# Designing an antibody Fv against an Erysipelotrichaceae post-transcriptional regulator

The target is a post-transcriptional regulator from Erysipelotrichaceae, or possibly one domain of it. Its site is mostly helical and mixes nonpolar side chains with charged and polar ones.

Target sequence: MNQENIVNDKDVRLALTLKTSQLKREQIKNLTYQQVVKTMKEFVWKQKTVRHVHDAINDIMSLQAATVVAYLSYCAIEKGSSMGLDKIEGVMRGDLDE

Starting Fv: VH: QVQLLQGGAGLLKPSETLSLTCAVYGGSLSDYFVSWIRQPPGKGLEWIGEITPRGTTYYNPSLESRISISVDTSKNQVFLRVRFVTAADTAVYFCSGEKIQPGSLEIMEIWGQGTMVTVSS VL: DIVMTQSPLSLPVTPGEPASISCRSSQSLSDSDGFFDLVWYLQKPGQAPHLLIYLTSFRASGVPGRFSGSGSGTDFTLKISRVEVEDVGVYYCMQYWQSQITFGQGTKLEIK

The two are predicted to dock like this:
Amino acid sequence: MNQENIVNDKDVRLALTLKTSQLKREQIKNLTYQQVVKTMKEFVWKQKTVRHVHDAINDIMSLQAATVVAYLSYCAIEKGSSMGLDKIEGVMRGDLDE
Amino acid sequence: QVQLLQGGAGLLKPSETLSLTCAVYGGSLSDYFVSWIRQPPGKGLEWIGEITPRGTTYYNPSLESRISISVDTSKNQVFLRVRFVTAADTAVYFCSGEKIQPGSLEIMEIWGQGTMVTVSS
Amino acid sequence: DIVMTQSPLSLPVTPGEPASISCRSSQSLSDSDGFFDLVWYLQKPGQAPHLLIYLTSFRASGVPGRFSGSGSGTDFTLKISRVEVEDVGVYYCMQYWQSQITFGQGTKLEIK
Repeated sequence: MNQENIVNDKDVRLALTLKTSQLKREQIKNLTYQQVVKTMKEFVWKQKTVRHVHDAINDIMSLQAATVVAYLSYCAIEKGSSMGLDKIEGVMRGDLDE
Repeated sequence: QVQLLQGGAGLLKPSETLSLTCAVYGGSLSDYFVSWIRQPPGKGLEWIGEITPRGTTYYNPSLESRISISVDTSKNQVFLRVRFVTAADTAVYFCSGEKIQPGSLEIMEIWGQGTMVTVSS
Repeated sequence: DIVMTQSPLSLPVTPGEPASISCRSSQSLSDSDGFFDLVWYLQKPGQAPHLLIYLTSFRASGVPGRFSGSGSGTDFTLKISRVEVEDVGVYYCMQYWQSQITFGQGTKLEIK
């Protein structure tokens, strides 16, 4: 199973939902499901081939808030180098409520 | 087997402070989201607040000015305090703990036995 | 601030027959591509509530297969395919939204 298809697996979707809820309740008040999915696909799994559902679930359930924040900060910096300041302030203001 | 045991005095006079405890046995408090929920006699469930594994608290806005939830991790206990009680605070008070089992993706949820609290004049 | 509305509030049922309980939220509970965070509890007489269904449709450990949950958006349903005498009690739906927990009013299931 490749990385594009693995996030469609029902158990992987369940893990993504549970982890999103956990991080939202505990550390990142405005965190969305899609932000967690992108953190896994574009940051955690960027240089890693994930072949099995159970490996994907282990990675998701081990995800730390700091990793998500690092990814979102990286994305804001990338957008800032090519976008206006007002958009960066909106992203940073609304999504990191510790 | 993880269990929650509740303690604290259940008979109060108006204006007193309600103090309840919820002790975790067979597991670590730091693994759980712990909530306090109350149920007035013959009525439905009302959420009071929660404390997260990292110690962050959230409270029902209608009660927020009068409540506090705290933890003593060395004793594996969660505490509820409700100040300035009135007859409207008469209820069975429950604590509950929730965690996710990462291997099976199951929510594990345990409840204390409940403590009847009566506020009388 | 989300209001969770259950119907019916009283549900007399003959053992062996199906039962259905509705829960409606005042605001959409959508989370695109994830599962809706809607929970069902049963409180048997004289007991604390216990978890039946989480994330709309997932049965908690030890919950019999006759219980099922469904729904999306604002409308959610708990179904019991064949009611048993042990299913008597008050059923609550519950939602976690914006750091608050909100319960429905409860549905009392009784054997008639």

Residues are numbered sequentially along each chain, not by an antibody numbering scheme, and binder residues are labelled heavy or light. Structures and the effects of mutations are all computed predictions, not measurements. Each step mutates the working design, the best one so far, and is compared with it. Mutations carry forward only where stated.

## Around target R25 and Y33

Step 1. When you put heavy E50W and heavy Y58W into the binder, predicted affinity falls sharply. In the starting design both CDR-H2 residues engage target R25: E50 forms a salt bridge, while Y58 lies against it and hydrogen bonds to its backbone. The variant cannot be placed reliably on the target. Lost charge pairing and the bulk of two tryptophans are both plausible causes.

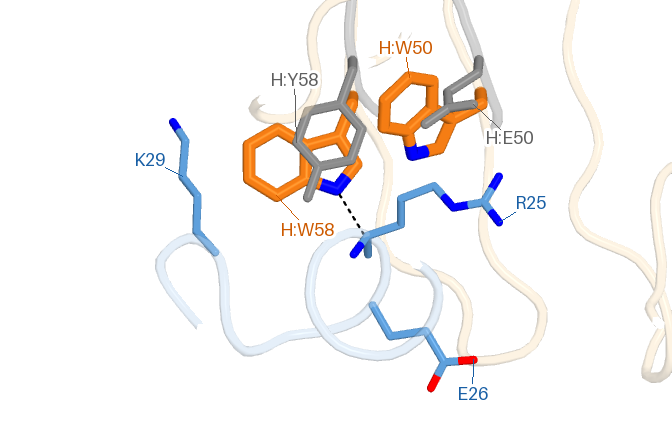
Heavy E50W and Y58W near target R25, E26 and K29, with old side chains gray, new ones orange and target residues blue. The close-ups each come from a single predicted structure, whose polar contacts are dashed; a bond that most other predictions lack is treated as absent in the text.

Step 2. In the light G34K variant, the modelled bond with the target is weaker than in the working design. This CDR-L1 glycine only grazes target R13, T17 and Y33. Lysine brings a positive charge close to R13, and repulsion probably unsettles the loop: light D33 loses its contacts with the target's Y33 ring and Q34, and light F35 no longer rests on R13.

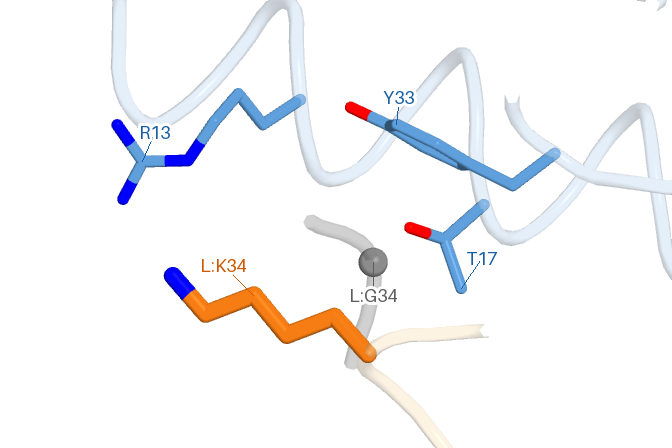
Light G34K with target R13, T17 and Y33.

Step 3. The predicted affinity of the heavy F33V and heavy I107N variant, set against the working design, comes out far behind. F33 in CDR-H1 lies against target Q22 and R25, and I107 in CDR-H3 against target L18. No dependable binding pose emerges. Valine shortens one side chain and asparagine makes the other polar, so either could weaken the packing.

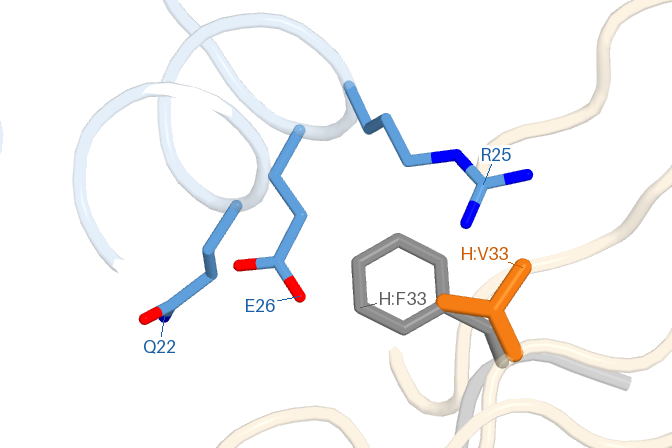
Heavy F33V with target Q22, R25 and E26.

Step 4. With heavy P102A and light G34A in the binder, predicted affinity rises. Alanine in CDR-H3 keeps the proline's contact with target M61. Light A34 now rests on target Y33, and light S32 settles against target Q34, although hydrogen bonds from heavy R54 to target E26 and from light D33 to target Q34 disappear. A methyl group may fill the space beside Y33 without lysine's charge, but the gain belongs to the pair. Both mutations enter the working design.

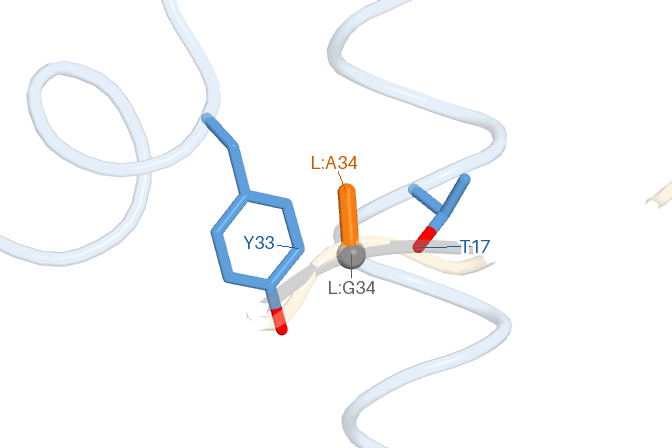
Light G34A with target T17 and Y33.

## The face around target L14 and the neighbouring CDR-L1

Step 5. In the variant with heavy A102P and light F58Y, the computed bond is much weaker than in the working design. The restored proline only skims target I57 and M61. In CDR-L2, tyrosine keeps the phenylalanine's contact with target L14 but not with K10. Heavy I107 also leaves target L18, and light F35 leaves L14. The nonpolar face appears to loosen, though neither mutation can be singled out.

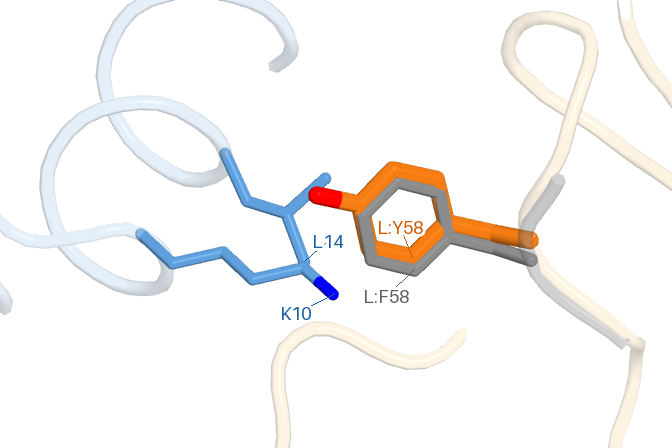
Light F58Y with target K10 and L14.

Step 6. Predicted affinity for the light S32N variant comes out far behind the working design. Serine sits against target Q34 and hydrogen bonds to it, whereas asparagine bonds to target T17 and touches Y33. Light D31 and W97 gain contacts, but light D33 and A34 lose their packing against target Y33, and light Y96 leaves target R25. The larger side chain seems to rearrange CDR-L1 at a cost that new hydrogen bonds do not repay.

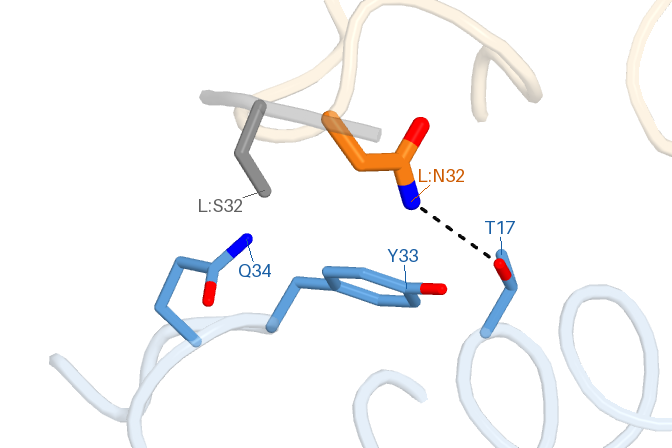
Light S32N with target T17, Y33 and Q34.

Step 7. When you introduce heavy L105P and light A34T, modelled affinity drops steeply. L105 in CDR-H3 reaches across target L14, A15, L18, I57 and M61. Proline misses L18 and M61, and heavy A102 loses M61 too. Light T34 still touches target Y33, though light S32 leaves target Q34. Poorer coverage of the hydrophobic patch is the likelier cause, but the threonine may contribute.

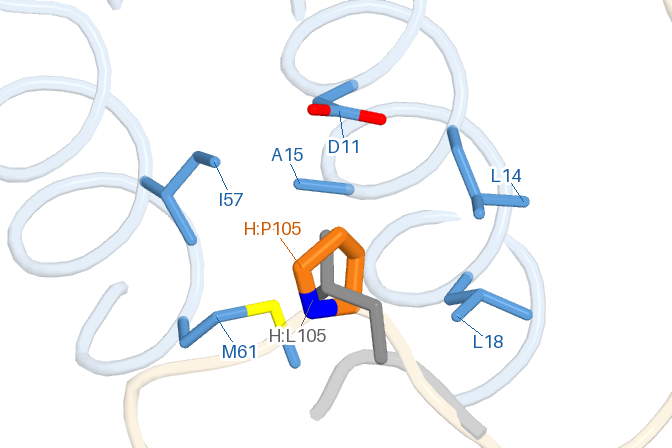
Heavy L105P with target D11, L14, A15, L18, I57 and M61.

## Target E26 and the helix bearing L18

Step 8. In the heavy R54K and light A34L variant, the predicted bond is weaker than in the working design. Lysine keeps the arginine's charge and its contact with target E26, but loses Q27. Light L34 meets target R13 instead of Y33, and the neighbouring CDR-L1 contacts shift. A new salt bridge from light D37 to target K24 does not compensate. Leucine may be too large for the space alanine occupies.

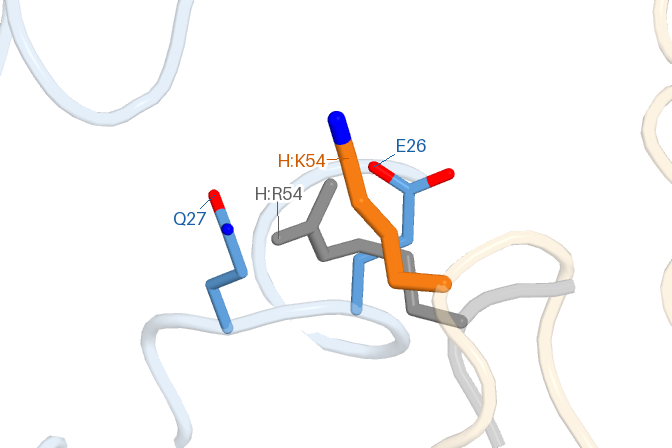
Heavy R54K with target E26 and Q27.

Step 9. Against the working design, the computed affinity of the heavy T52I and light L55S variant comes out far behind. T52 in CDR-H2 touches target E26, and L55 in CDR-L2 covers target T17 and L18. The variant has no trustworthy pose. Serine presumably leaves that helix surface uncovered, while isoleucine puts a wholly nonpolar side chain beside a glutamate.

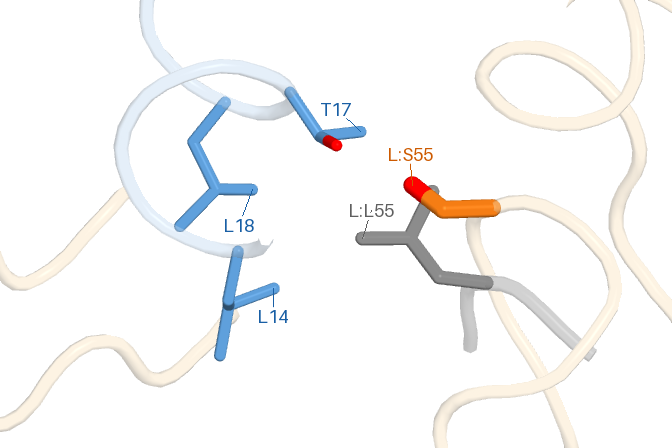
Light L55S with target L14, T17 and L18.

Step 10. When you put in heavy Y58N and light F58L, predicted affinity holds about level. Heavy N58 keeps the hydrogen bond to the backbone of target R25 without the tyrosine's packing, and light L58 keeps target L14 but loses K10. Heavy R54 and T56 gain hydrogen bonds with target E26, perhaps offsetting these losses and others at target Y33, Q34 and M61. Neither aromatic ring looks essential, but the working design stays unchanged.

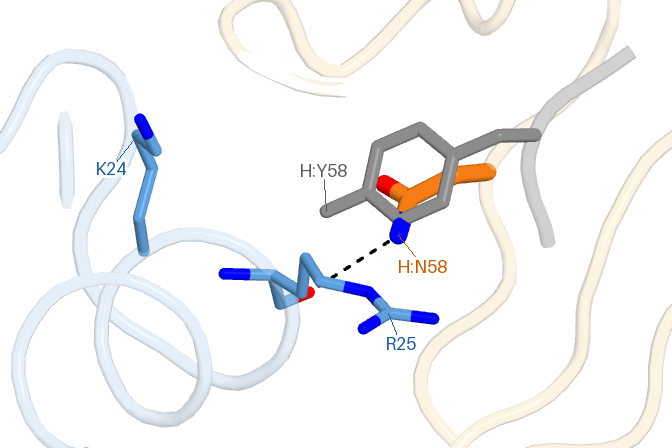
Heavy Y58N with target K24 and R25.

Step 11. With light L55G and light F58M, the modelled bond is far weaker than in the working design. These residues normally cover target T17 and L18, and K10 and L14, respectively, and the variant finds no reliable placement. Since leucine at light 58 was tolerated in step 10, removing the L55 side chain is the stronger suspect, though it is not tested alone.

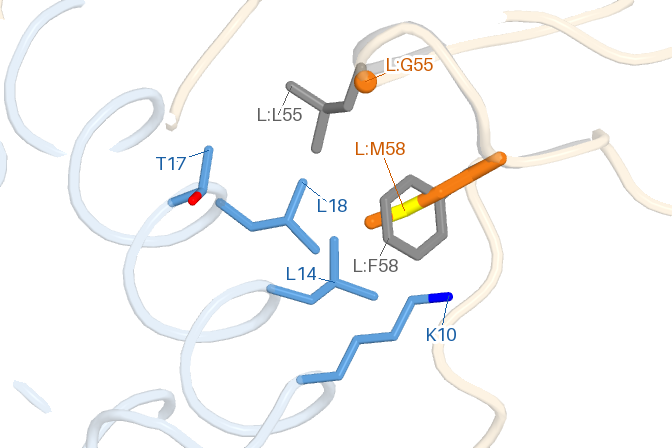
Light L55G and F58M, with the variant laid onto the earlier design's pose, beside target K10, L14, T17 and L18.

Step 12. The heavy P53R and light F58N variant comes out behind the working design in predicted affinity. Arginine turns the proline's simple contact with target E26 into a salt bridge. Asparagine, however, loses target K10 and hardly reaches L14, and light S32 leaves target Q34. An exposed charge pair may be worth less than the nonpolar cover given up, or CDR-H2 may miss the proline's rigidity.

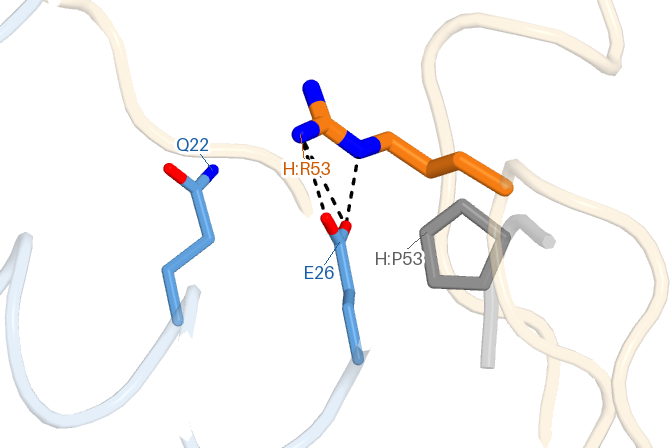
Heavy P53R with target Q22 and E26.

Step 13. When you put heavy F33Y and heavy L105D into the binder, computed affinity falls a long way. Tyrosine keeps the ring against target R25 and E26 and adds a hydrogen bond to E26. Aspartate retains target L14 and A15 but loses L18, I57 and M61, and sits near the like charge of target D11. Placing an acid in this hydrophobic patch probably outweighs anything the hydroxyl adds.

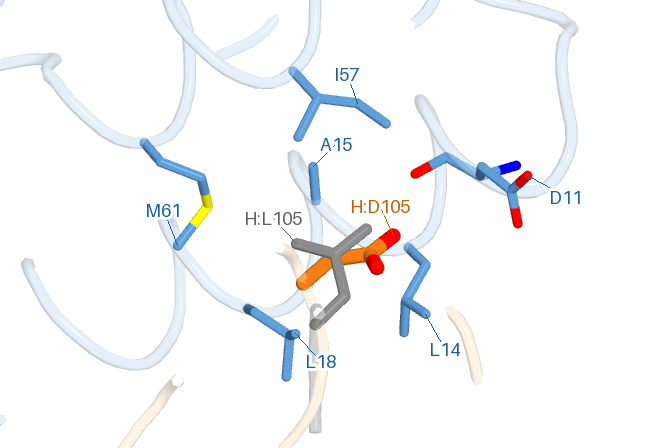
Heavy L105D with target D11, L14, A15, L18, I57 and M61.

## The rim of the site and its supporting loops

Step 14. In the heavy F33L and heavy T56R variant, the predicted bond is stronger than in the working design. Leucine keeps target R25 but gives up E26. Where threonine only brushed E26, arginine reaches the target's acidic C-terminal stretch and hydrogen bonds to the backbone of G94 and D95. Light D31, A34 and W97 also gain contacts, while heavy R54 leaves target E26 and light Y96 leaves R25. The added reach plausibly helps, though it is not isolated. Both mutations are kept.

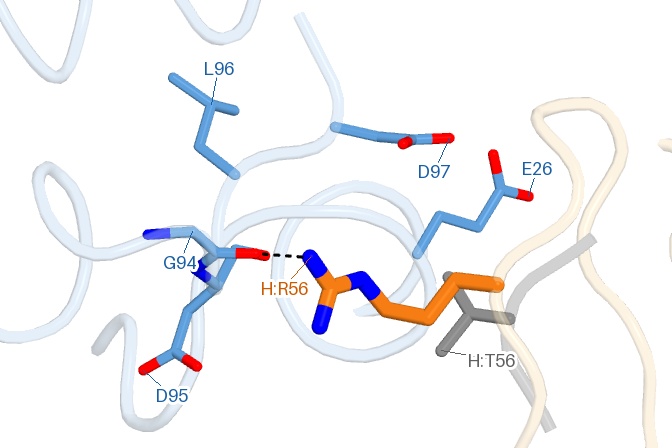
Heavy T56R with target E26, G94, D95, L96 and D97.

Step 15. The modelled affinity of the light S32G variant, set against the working design, comes out behind. Serine rests on target Q34, whereas glycine makes no lasting contact. Light D33 loses its backbone hydrogen bond to target R13, and light A34 leaves target T17 and Y33, despite gains elsewhere at target D11 and K24. Taken with step 6, this suggests serine has the right size to hold CDR-L1 in place.

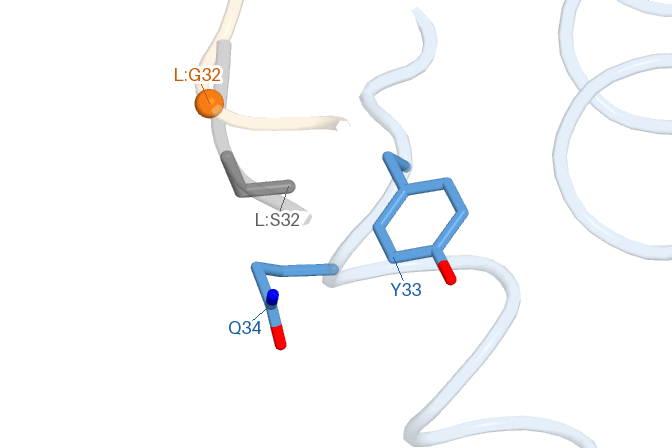
Light S32G with target Y33 and Q34.

Step 16. When you introduce light F36D, predicted affinity rises. Neither residue at this CDR-L1 position makes steady contact with the target, so direct contacts do not explain the gain. Elsewhere, heavy R56 forms a salt bridge with target D95, light D31 settles against target Y33 and light Y96 returns to target R25, while light W97 loses its hydrogen bond to target K24. The effect may come through loop shape or overall charge. The mutation joins the working design.

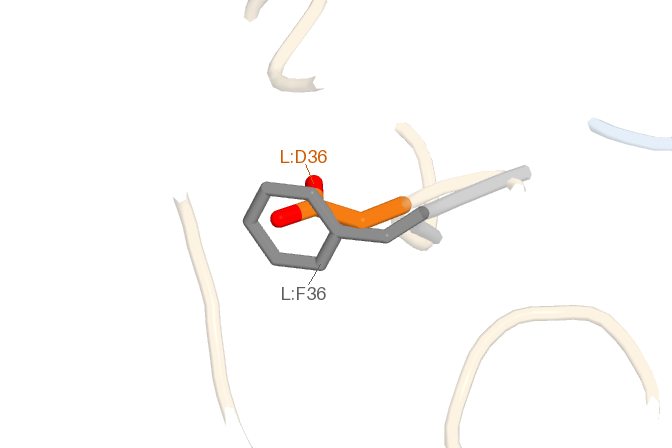
Light F36D, with no target residue close enough to be drawn.

Step 17. In the heavy L33F and heavy G103R variant, the computed bond is about as strong as in the working design. Phenylalanine touches target E26 as well as R25, and heavy R54 gains contact with E26 as heavy T52 loses it. Position 103 in CDR-H3 has no steady target contact as glycine or arginine. Unless the two effects cancel, heavy 33 accepts either leucine or phenylalanine. Neither mutation is kept.

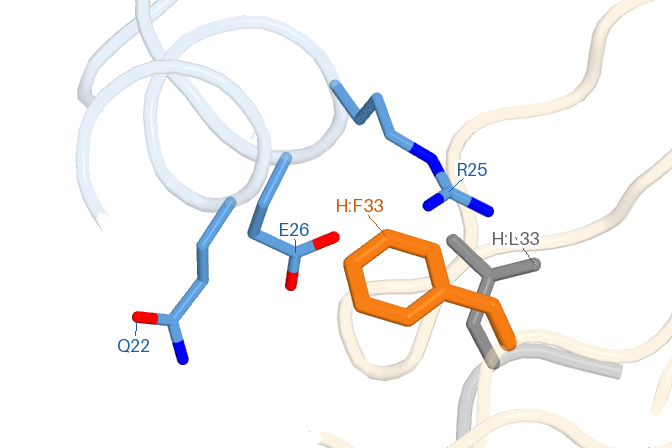
Heavy L33F with target Q22, R25 and E26.

Step 18. Predicted affinity for the heavy I107H and light L55D variant comes out far behind the working design. Both original side chains lie against target L18, with L55 also covering T17, and the variant cannot be positioned with confidence. Polar or charged groups probably suit this leucine surface poorly, which agrees with steps 3 and 9.

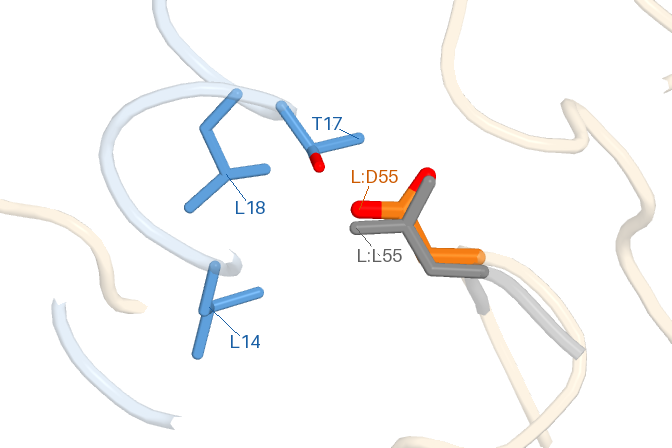
Light L55D, with the variant laid onto the earlier design's pose, beside target L14, T17 and L18.

## The whole interface

The best design overall is the one from step 16, carrying heavy F33L, T56R and P102A with light G34A and F36D. Its predicted affinity is far better than that of the starting design, and its interface is modelled with confidence.

Final Fv: VH: QVQLLQGGAGLLKPSETLSLTCAVYGGSLSDYLVSWIRQPPGKGLEWIGEITPRGRTYYNPSLESRISISVDTSKNQVFLRVRFVTAADTAVYFCSGEKIQAGSLEIMEIWGQGTMVTVSS VL: DIVMTQSPLSLPVTPGEPASISCRSSQSLSDSDAFDDLVWYLQKPGQAPHLLIYLTSFRASGVPGRFSGSGSGTDFTLKISRVEVEDVGVYYCMQYWQSQITFGQGTKLEIK

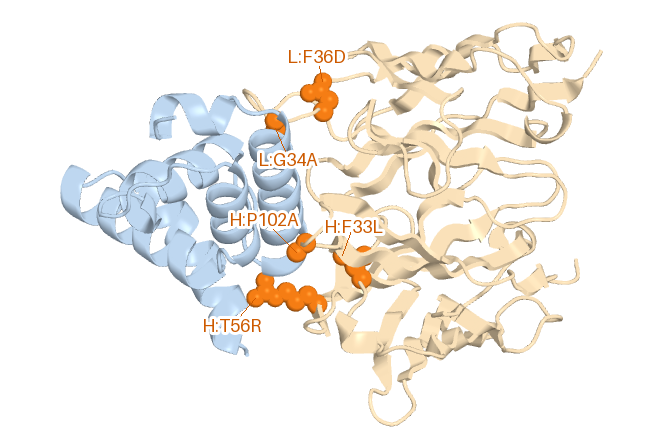
The final complex, with the target pale blue, the binder pale orange and side chains that differ from the start as orange spheres.

The predictions favor nonpolar cover over target L14, A15, L18, I57 and M61. Heavy L105 spans this patch, supported by heavy I100, A102 and I107 and light F35, L55 and F58. Every variant that shrinks heavy 105, heavy 107 or light 55, or makes it polar, fares much worse, though always alongside another mutation. Light 58 appears to accept leucine as well as phenylalanine.

Around target R25, the favored design keeps the acidic heavy E50 and E98, with leucine or phenylalanine at heavy 33 and a hydrogen bond to the target backbone from heavy 58. Heavy T52, P53 and R54 meet target E26 and Q27, and arginine at heavy 56 reaches target G94 and D95.

Beside target Y33 and Q34, the predictions favor small side chains: serine at light 32 and alanine at light 34. They also prefer aspartate at light 36, which has no steady contact of its own. They argue against positive charge near target R13, negative charge near target D11 or L18, paired tryptophans beside target R25, and trading nonpolar packing for an extra hydrogen bond or salt bridge.